# A minibinder for a bacterial antibiotic biosynthesis monooxygenase

The binder covers a patch of this bacterial antibiotic biosynthesis monooxygenase made of two helical stretches and nearby loops. Charged and polar side chains share the surface with a proline, small nonpolar residues and glycines, which leave the backbone accessible.

Target sequence: MHAVIRHYRGNAQFFDELERRTDEVEQVIRGVPGFVNYVLVRTADGGFSVGVYQDKAGTDESTRVAADWVRQNLPQLTVSPPEVIEGGVILHLGG

Starting binder, 63 residues in three helices: MSRAERRRNRREFERLNREFYRRVRRGEATEADAERLARALVNYAGNPAIYEKVLARLKRWLQ

Backbone model:
Amino acid sequence: MHAVIRHYRGNAQFFDELERRTDEVEQVIRGVPGFVNYVLVRTADGGFSVGVYQDKAGTDESTRVAADWVRQNLPQLTVSPPEVIEGGVILHLGG
Amino acid sequence: MSRAERRRNRREFERLNREFYRRVRRGEATEADAERLARALVNYAGNPAIYEKVLARLKRWLQ
């Protein structure tokens, strides 16, 4: 089980669009084989996501399809590549 | 699509996605598996226009 954090600094407009289009985000993220769970979080200066997949191939694909979705659906925004932090899951609790 | 239909379609998609992942890991996944999963995502999304893009993505997972 593998997790990825994608942190997007300094683009409130980007997260405004993500909030309006959460159904599309859900479909793209769930559409990656090995999906486990996901949160999308707005912060004061942008936001971040945490994705969990069965292995690194899933988290890598999720990063690729997220970037593709932004390019295809929000070409009017300049969205800097996210800071990516990833690693093996040592404890996964749901609730 | 109704909320109840969307929930059923999501559950079917989730089931097929788990099955596809297991078959990929075992080297047993086929193009037919990818096609079935892509159709399930189209049904859940309510958007037939995404079929070919989704299918192409899923095929990259096949051996």

On the target, one helical stretch carries E26, Q27, R30 and G31, followed by a loop with V32, P33 and G34. Loop residues Q54 and D55 lead into the other, which carries A57, G58, E61, R64, V65, D68 and Q72.

All structures and effects on binding here are computed predictions, not measurements. Each round mutates the running best, initially the starting binder, and is compared with it.

## Round 1: L41S

L41S, in binder helix 2, has a neutral predicted effect. It trades a branched hydrocarbon for a small hydroxyl-bearing side chain. Neither the starting binder nor the variant can be placed reliably on the target, so there are no contacts to compare. The starting binder remains the running best.

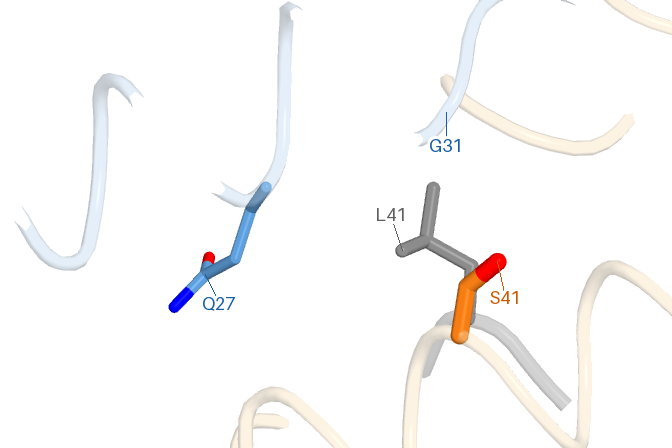
L41S beside target Q27 and G31, with the old side chain in gray, the new one in orange and target residues in blue. In every panel, a dashed line is a polar contact in that particular model; the discussion ignores those that don't recur across predictions.

## Round 2: F20I

For F20I, in helix 1, the predicted effect is negative. An aromatic ring gives way to a smaller, beta-branched side chain, but the binder's placement is still uncertain and contacts cannot explain the decline. F20 stays.

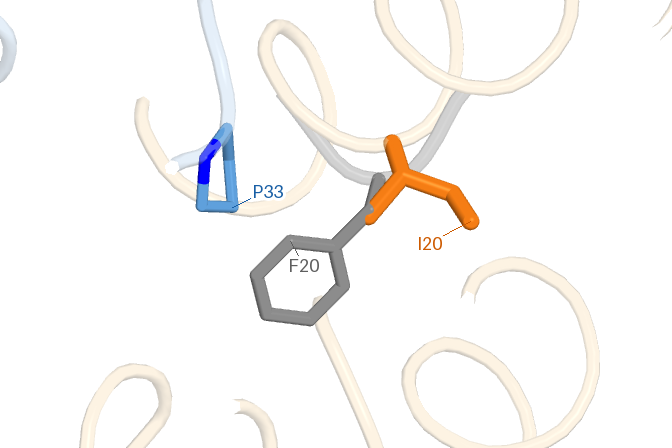
F20I, shown with target P33.

## Round 3: E14Q/Y44N

The predicted effect of E14Q/Y44N is negative. Helix 1 loses a charge and helix 2 loses an aromatic ring. With no dependable complex before or after, the cost cannot be traced to a contact or to either mutation, and both are dropped.

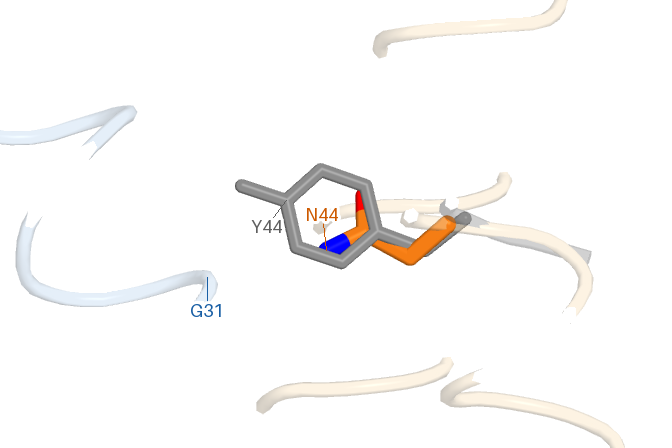
Y44N with target G31, the old binder laid onto the new pose.

## Round 4: F13Y

F13Y leaves predicted binding essentially unchanged. Adding a hydroxyl to this helix 1 ring does not resolve how the binder sits on the target. The running best keeps F13.

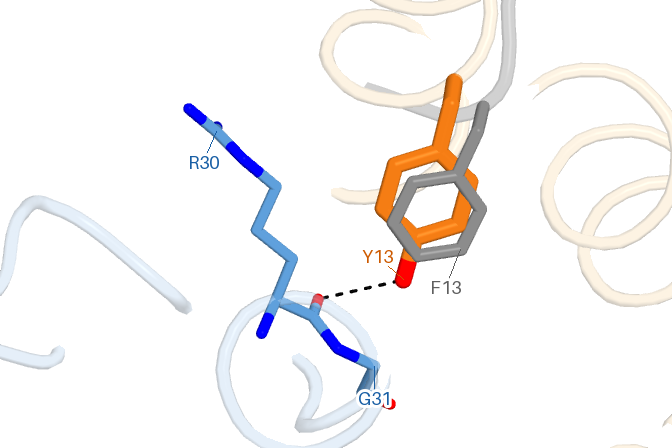
F13Y alongside target R30 and G31.

## Round 5: Y21E

Y21E has a negative predicted effect. A broad aromatic side chain in helix 1 becomes a flexible acid, though the docking is too uncertain to show why that hurts. Y21 is retained.

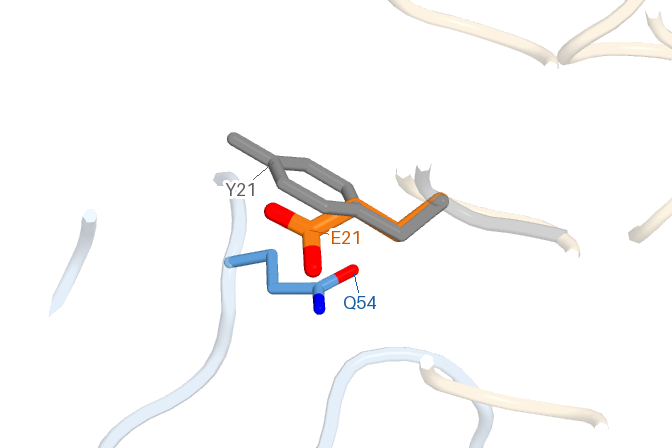
Y21E with target Q54, the old binder superimposed on the new pose.

## Round 6: R10K

With R10K, in helix 1, the predicted effect is positive. The binder now takes a defined position on the target, with its K10 close to target R30. Like charges repel, so that proximity does not account for the gain. Lysine's compact amine may be easier to accommodate there than arginine's broad guanidinium, but this is an inference. R10K enters the running best.

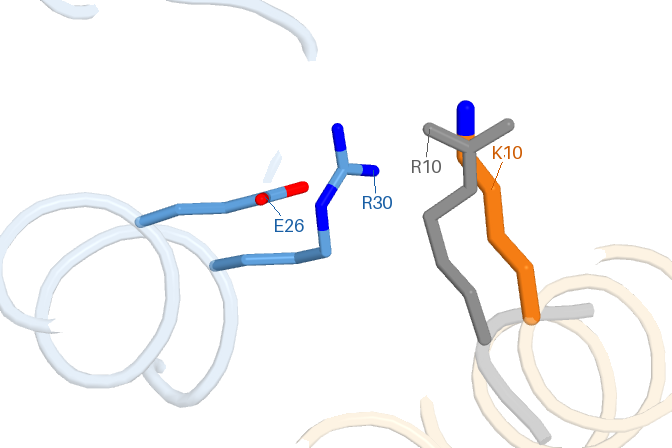
R10K, shown with target E26 and R30.

## Round 7: Y44W

Y44W, in helix 2, has a strongly positive predicted effect. The tyrosine rests against target E26 and hydrogen-bonds to it. Tryptophan gives up that bond and lies across target E26, Q27 and R30. These polar residues have hydrocarbon stems, which the larger ring plausibly covers better.

The interface also shifts elsewhere. Binder K10 gains a salt bridge to target E26 and leans against target R30, while binder F13 settles onto target G31. Binder N17 loses its hydrogen bond to the target G34 backbone, and binder R60 stops packing against target R64. The gain may reflect this whole adjustment. Y44W is carried forward with R10K.

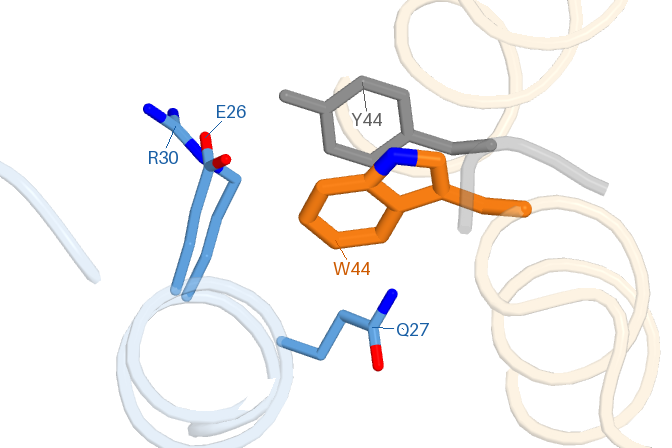
Y44W beside target E26, Q27 and R30.

## Round 8: K10E/F13W

For K10E/F13W, both in helix 1, the predicted effect is strongly negative. In the running best, K10 pairs with target E26 and F13 lies against target R30 and G31. The variant no longer docks reliably. Glutamate could be repelled by target E26, and tryptophan could be too bulky for such a close approach, but the two causes cannot be separated. Neither mutation is kept.

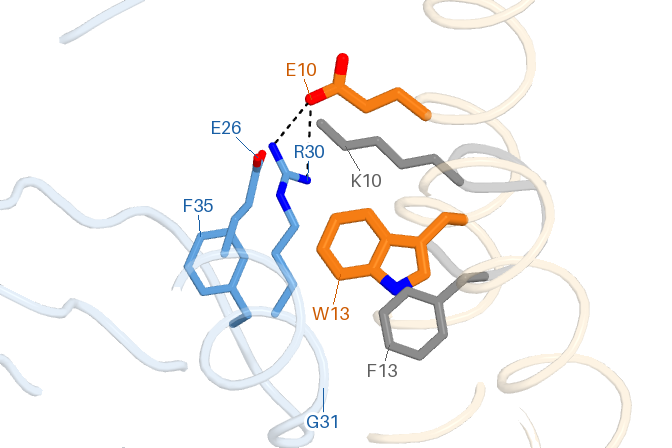
K10E/F13W with target E26, R30, G31 and F35.

## Round 9: L37V/L41Q

The helix 2 pair L37V/L41Q has a positive predicted effect. Binder position 37 makes no persistent contact with the target as either residue. At position 41, leucine only grazes target Q27, whereas glutamine hydrogen-bonds to its side chain and backbone. An amide that can both donate and accept suits this polar spot, making Q41 the likelier contributor, although this round does not isolate it. Both mutations join the running best.

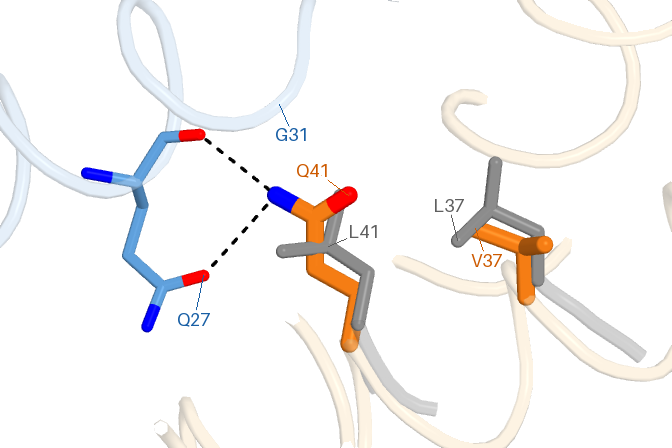
L37V/L41Q, shown with target Q27 and G31.

## Round 10: Q41N/R60K

Q41N/R60K produces a large negative predicted effect. Asparagine keeps the amide but is one methylene shorter, and it merely brushes target Q27 without hydrogen bonding. In helix 3, K60 preserves the salt bridge that R60 makes to target E61 and is no longer close to the like charge of target R64. Lost reach at position 41 thus seems the better explanation, though the lysine may contribute. The pair is discarded.

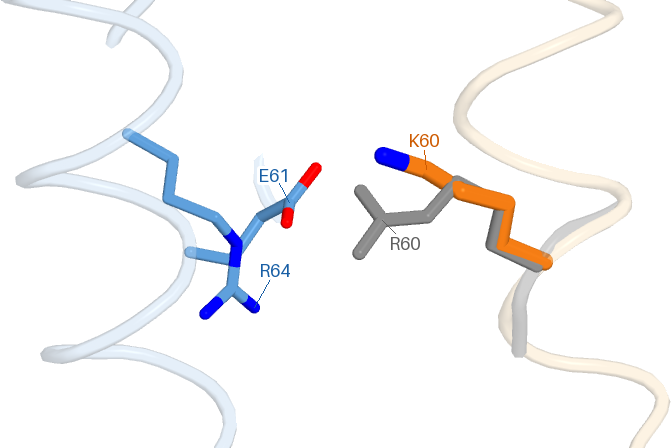
R60K beside target E61 and R64.

## Round 11: W44Y

The predicted effect of the reversion W44Y is strongly negative. Tyrosine recovers its hydrogen bond to target E26 and touches target E26 and Q27, but does not cover R30. Binder K10 also stops resting on target R30, and binder Q41 loses its bond to the target Q27 side chain. As in round 7, broad coverage appears to be worth more than the hydroxyl's bond, perhaps partly because it steadies neighboring contacts. W44 stays.

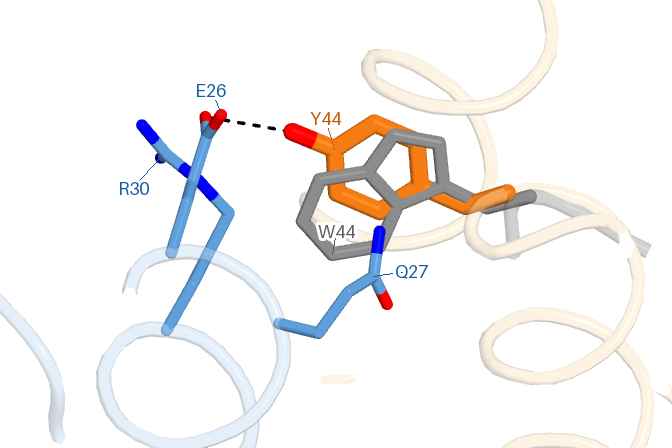
W44Y with target E26, Q27 and R30.

## Round 12: F13Y/A45S

Together, F13Y/A45S have a strongly negative predicted effect. Binder Y13 still lies against target R30, but exchanges packing on target G31 for a hydrogen bond to its backbone. In helix 2, S45 touches target Q27 just as alanine does. These modest changes do not readily explain so large a loss, though stripping water from either new hydroxyl could be costly. F13Y alone is neutral in round 4, but that binder has no defined placement, so the blame cannot simply pass to A45S. Both are dropped.

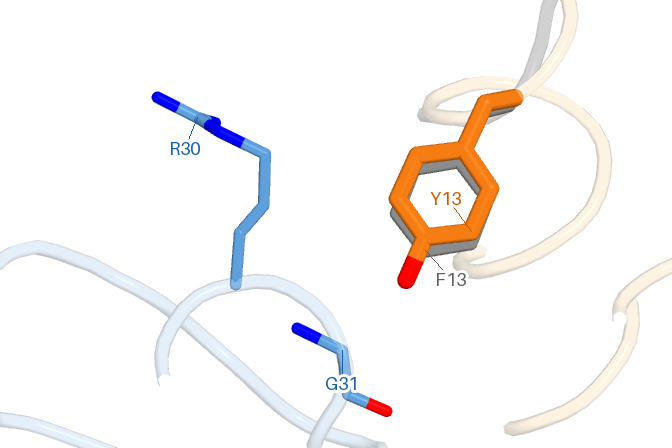
F13Y, shown with target R30 and G31.

## Round 13: Q41A

With Q41A, the predicted effect is strongly negative. The hydrogen bonds to target Q27 disappear, and alanine's methyl group finds no lasting contact in their place. This single mutation isolates the value of binder Q41 and supports the reading of rounds 9 and 10: the position seems to need both length and a polar tip. Q41 is retained.

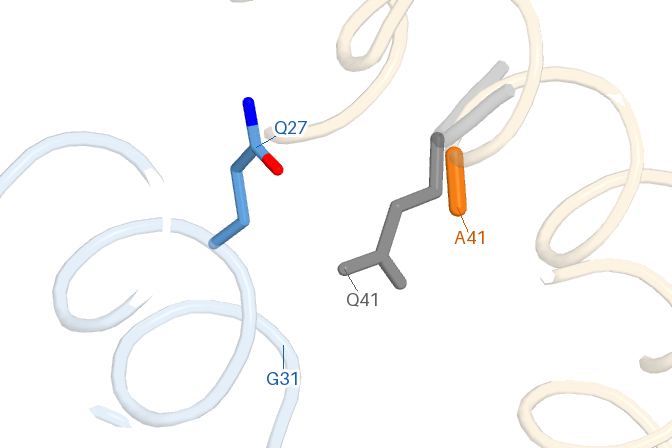
Q41A alongside target Q27 and G31.

## Round 14: Y21L/R60Q

Y21L/R60Q has a negative predicted effect. Binder Y21 spans target loop residues P33, G34, Q54 and D55 and hydrogen-bonds to D55, while leucine reaches only P33 and Q54. Uncharged Q60 loses the salt bridge to target E61, and binder W61 loses contact with target G58.

Binder R25 now packs against and hydrogen-bonds to target Q54, and forms a salt bridge with target D55. These gains apparently fall short of the losses, which could stem from either mutation. The running best is unchanged.

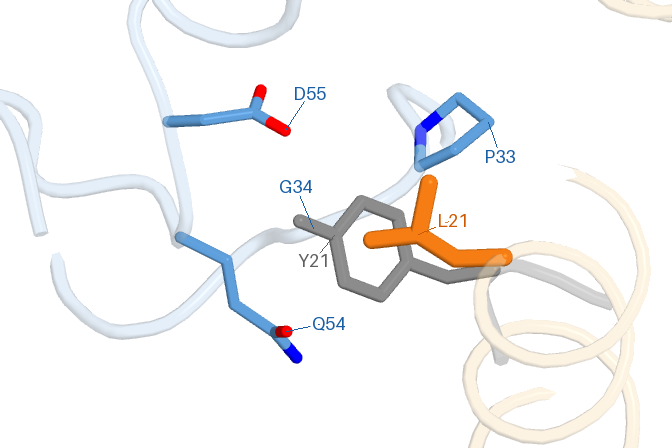
Y21L with target P33, G34, Q54 and D55.

## Round 15: N17W

For N17W, in helix 1, the predicted effect is large and negative. Asparagine hydrogen-bonds to the backbone of target R30, and with tryptophan the binder has no trustworthy placement. A small amide this near the target backbone probably occupies a space too tight for an indole ring. N17 stays.

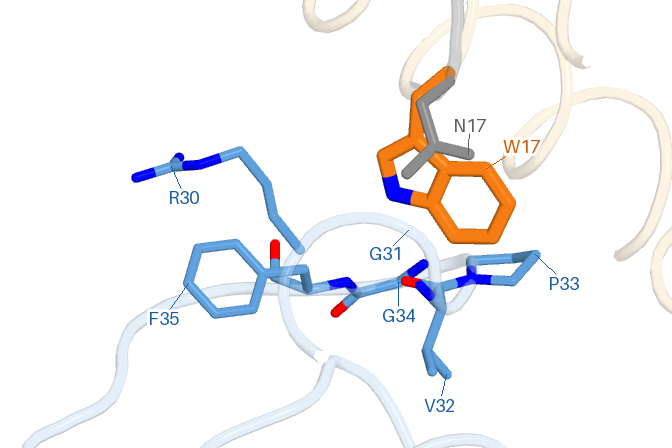
N17W with target R30, G31, V32, P33, G34 and F35, the variant laid onto the earlier design's pose.

## Round 16: R57H/L58Y

The predicted effect of R57H/L58Y, in helix 3, is negative. Beforehand, binder R57 rests on target V65 and binder L58 on target P33. Histidine contacts target E61 instead, tyrosine covers target G31 and P33, and each hydrogen-bonds to the G31 backbone.

Meanwhile, binder F13 leaves target G31, and binder E14 and N17 lose, respectively, their packing and backbone hydrogen bond at target R30. The new helix 3 contacts may come at the price of displacing helix 1. Neither mutation is kept.

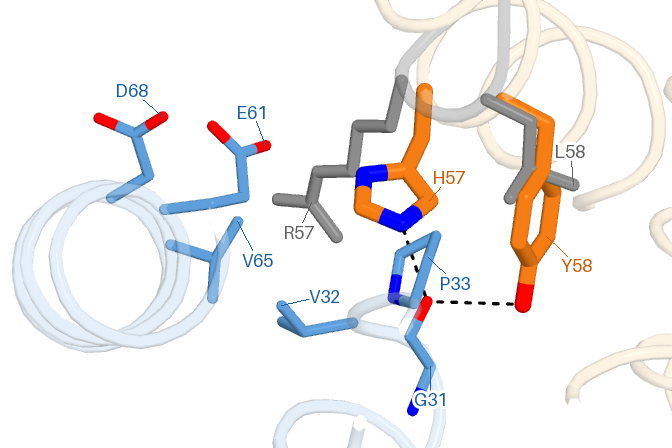
R57H/L58Y with target G31, V32, P33, E61, V65 and D68.

## Round 17: K10A/R60K

K10A/R60K has a strongly negative predicted effect. Alanine removes the like charge near target R30, but also the packing there and the salt bridge to target E26. Unlike in round 10, binder K60 holds no stable contact. Binder E14 also stops packing against target R30, and binder Q41 loses its bond to the target Q27 side chain. K10's contacts plausibly outweigh its repulsion, but R60K appears in both of these large declines and is never tested alone. The pair is discarded.

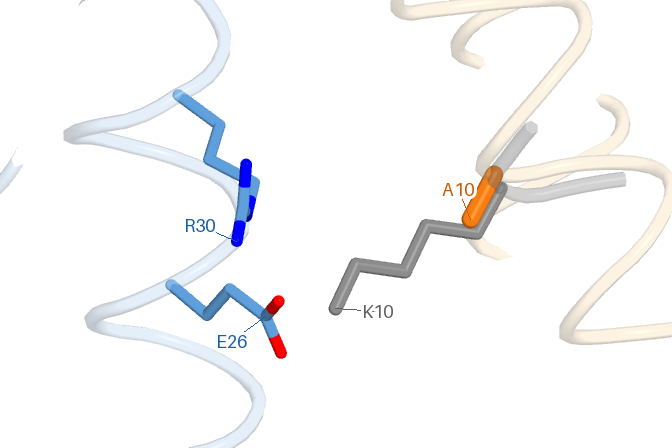
K10A beside target E26 and R30.

## The best design

The overall best comes from round 9 and carries R10K/L37V/L41Q/Y44W. Its predicted binding is far better than the starting binder's, and its interface is modelled with confidence.

Final sequence: MSRAERRRNKREFERLNREFYRRVRRGEATEADAERVARAQVNWAGNPAIYEKVLARLKRWLQ

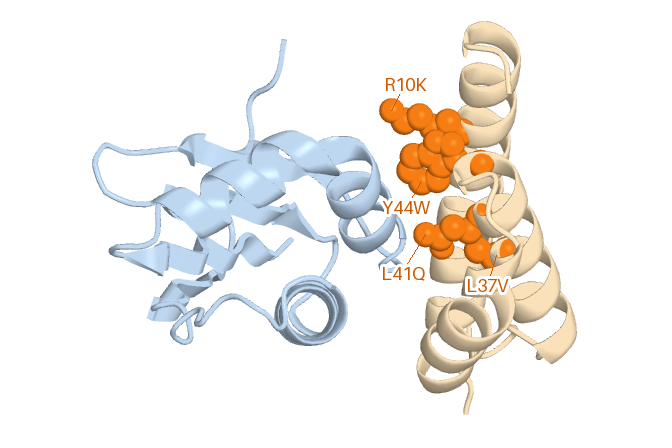
The whole final complex, with the target in pale blue, the binder in pale orange and side chains that differ from the start as orange spheres.

## What this target wants from a binder

Along target E26, Q27 and R30, the predictions favor a broad aromatic ring at binder position 44 and a long amide at 41. Single mutations support tryptophan and glutamine there. At binder position 10 they favor lysine, which pairs with target E26 despite the nearby R30. Binder V37 has no demonstrated role of its own.

Around target R30 and G31, the favored binder fits closely, with the nonpolar ring of F13, a salt bridge from E14 and a backbone hydrogen bond from the small N17. Binder F20, Y21, L58 and W61 surround target P33 with aromatic and aliphatic surface, and Y21 also bonds to target D55. Binder A45 meets target Q27, while binder K53, R57 and R60 reach target Q72, V65 and E61, respectively. Most of these positions are not tested individually in a well-defined complex, so their preferences are less certain.

The predictions disfavor shortening binder residue 41, shrinking the ring at 44, adding bulk at 17 and removing the rings at 20 or 21. Paired mutations also caution against losing the positive charge at 10, replacing the arginine at 60, and adding bulk or hydroxyls at 13 and 45. Overall, they favor hydrogen bonds that leave the surrounding packing intact over those gained at its expense.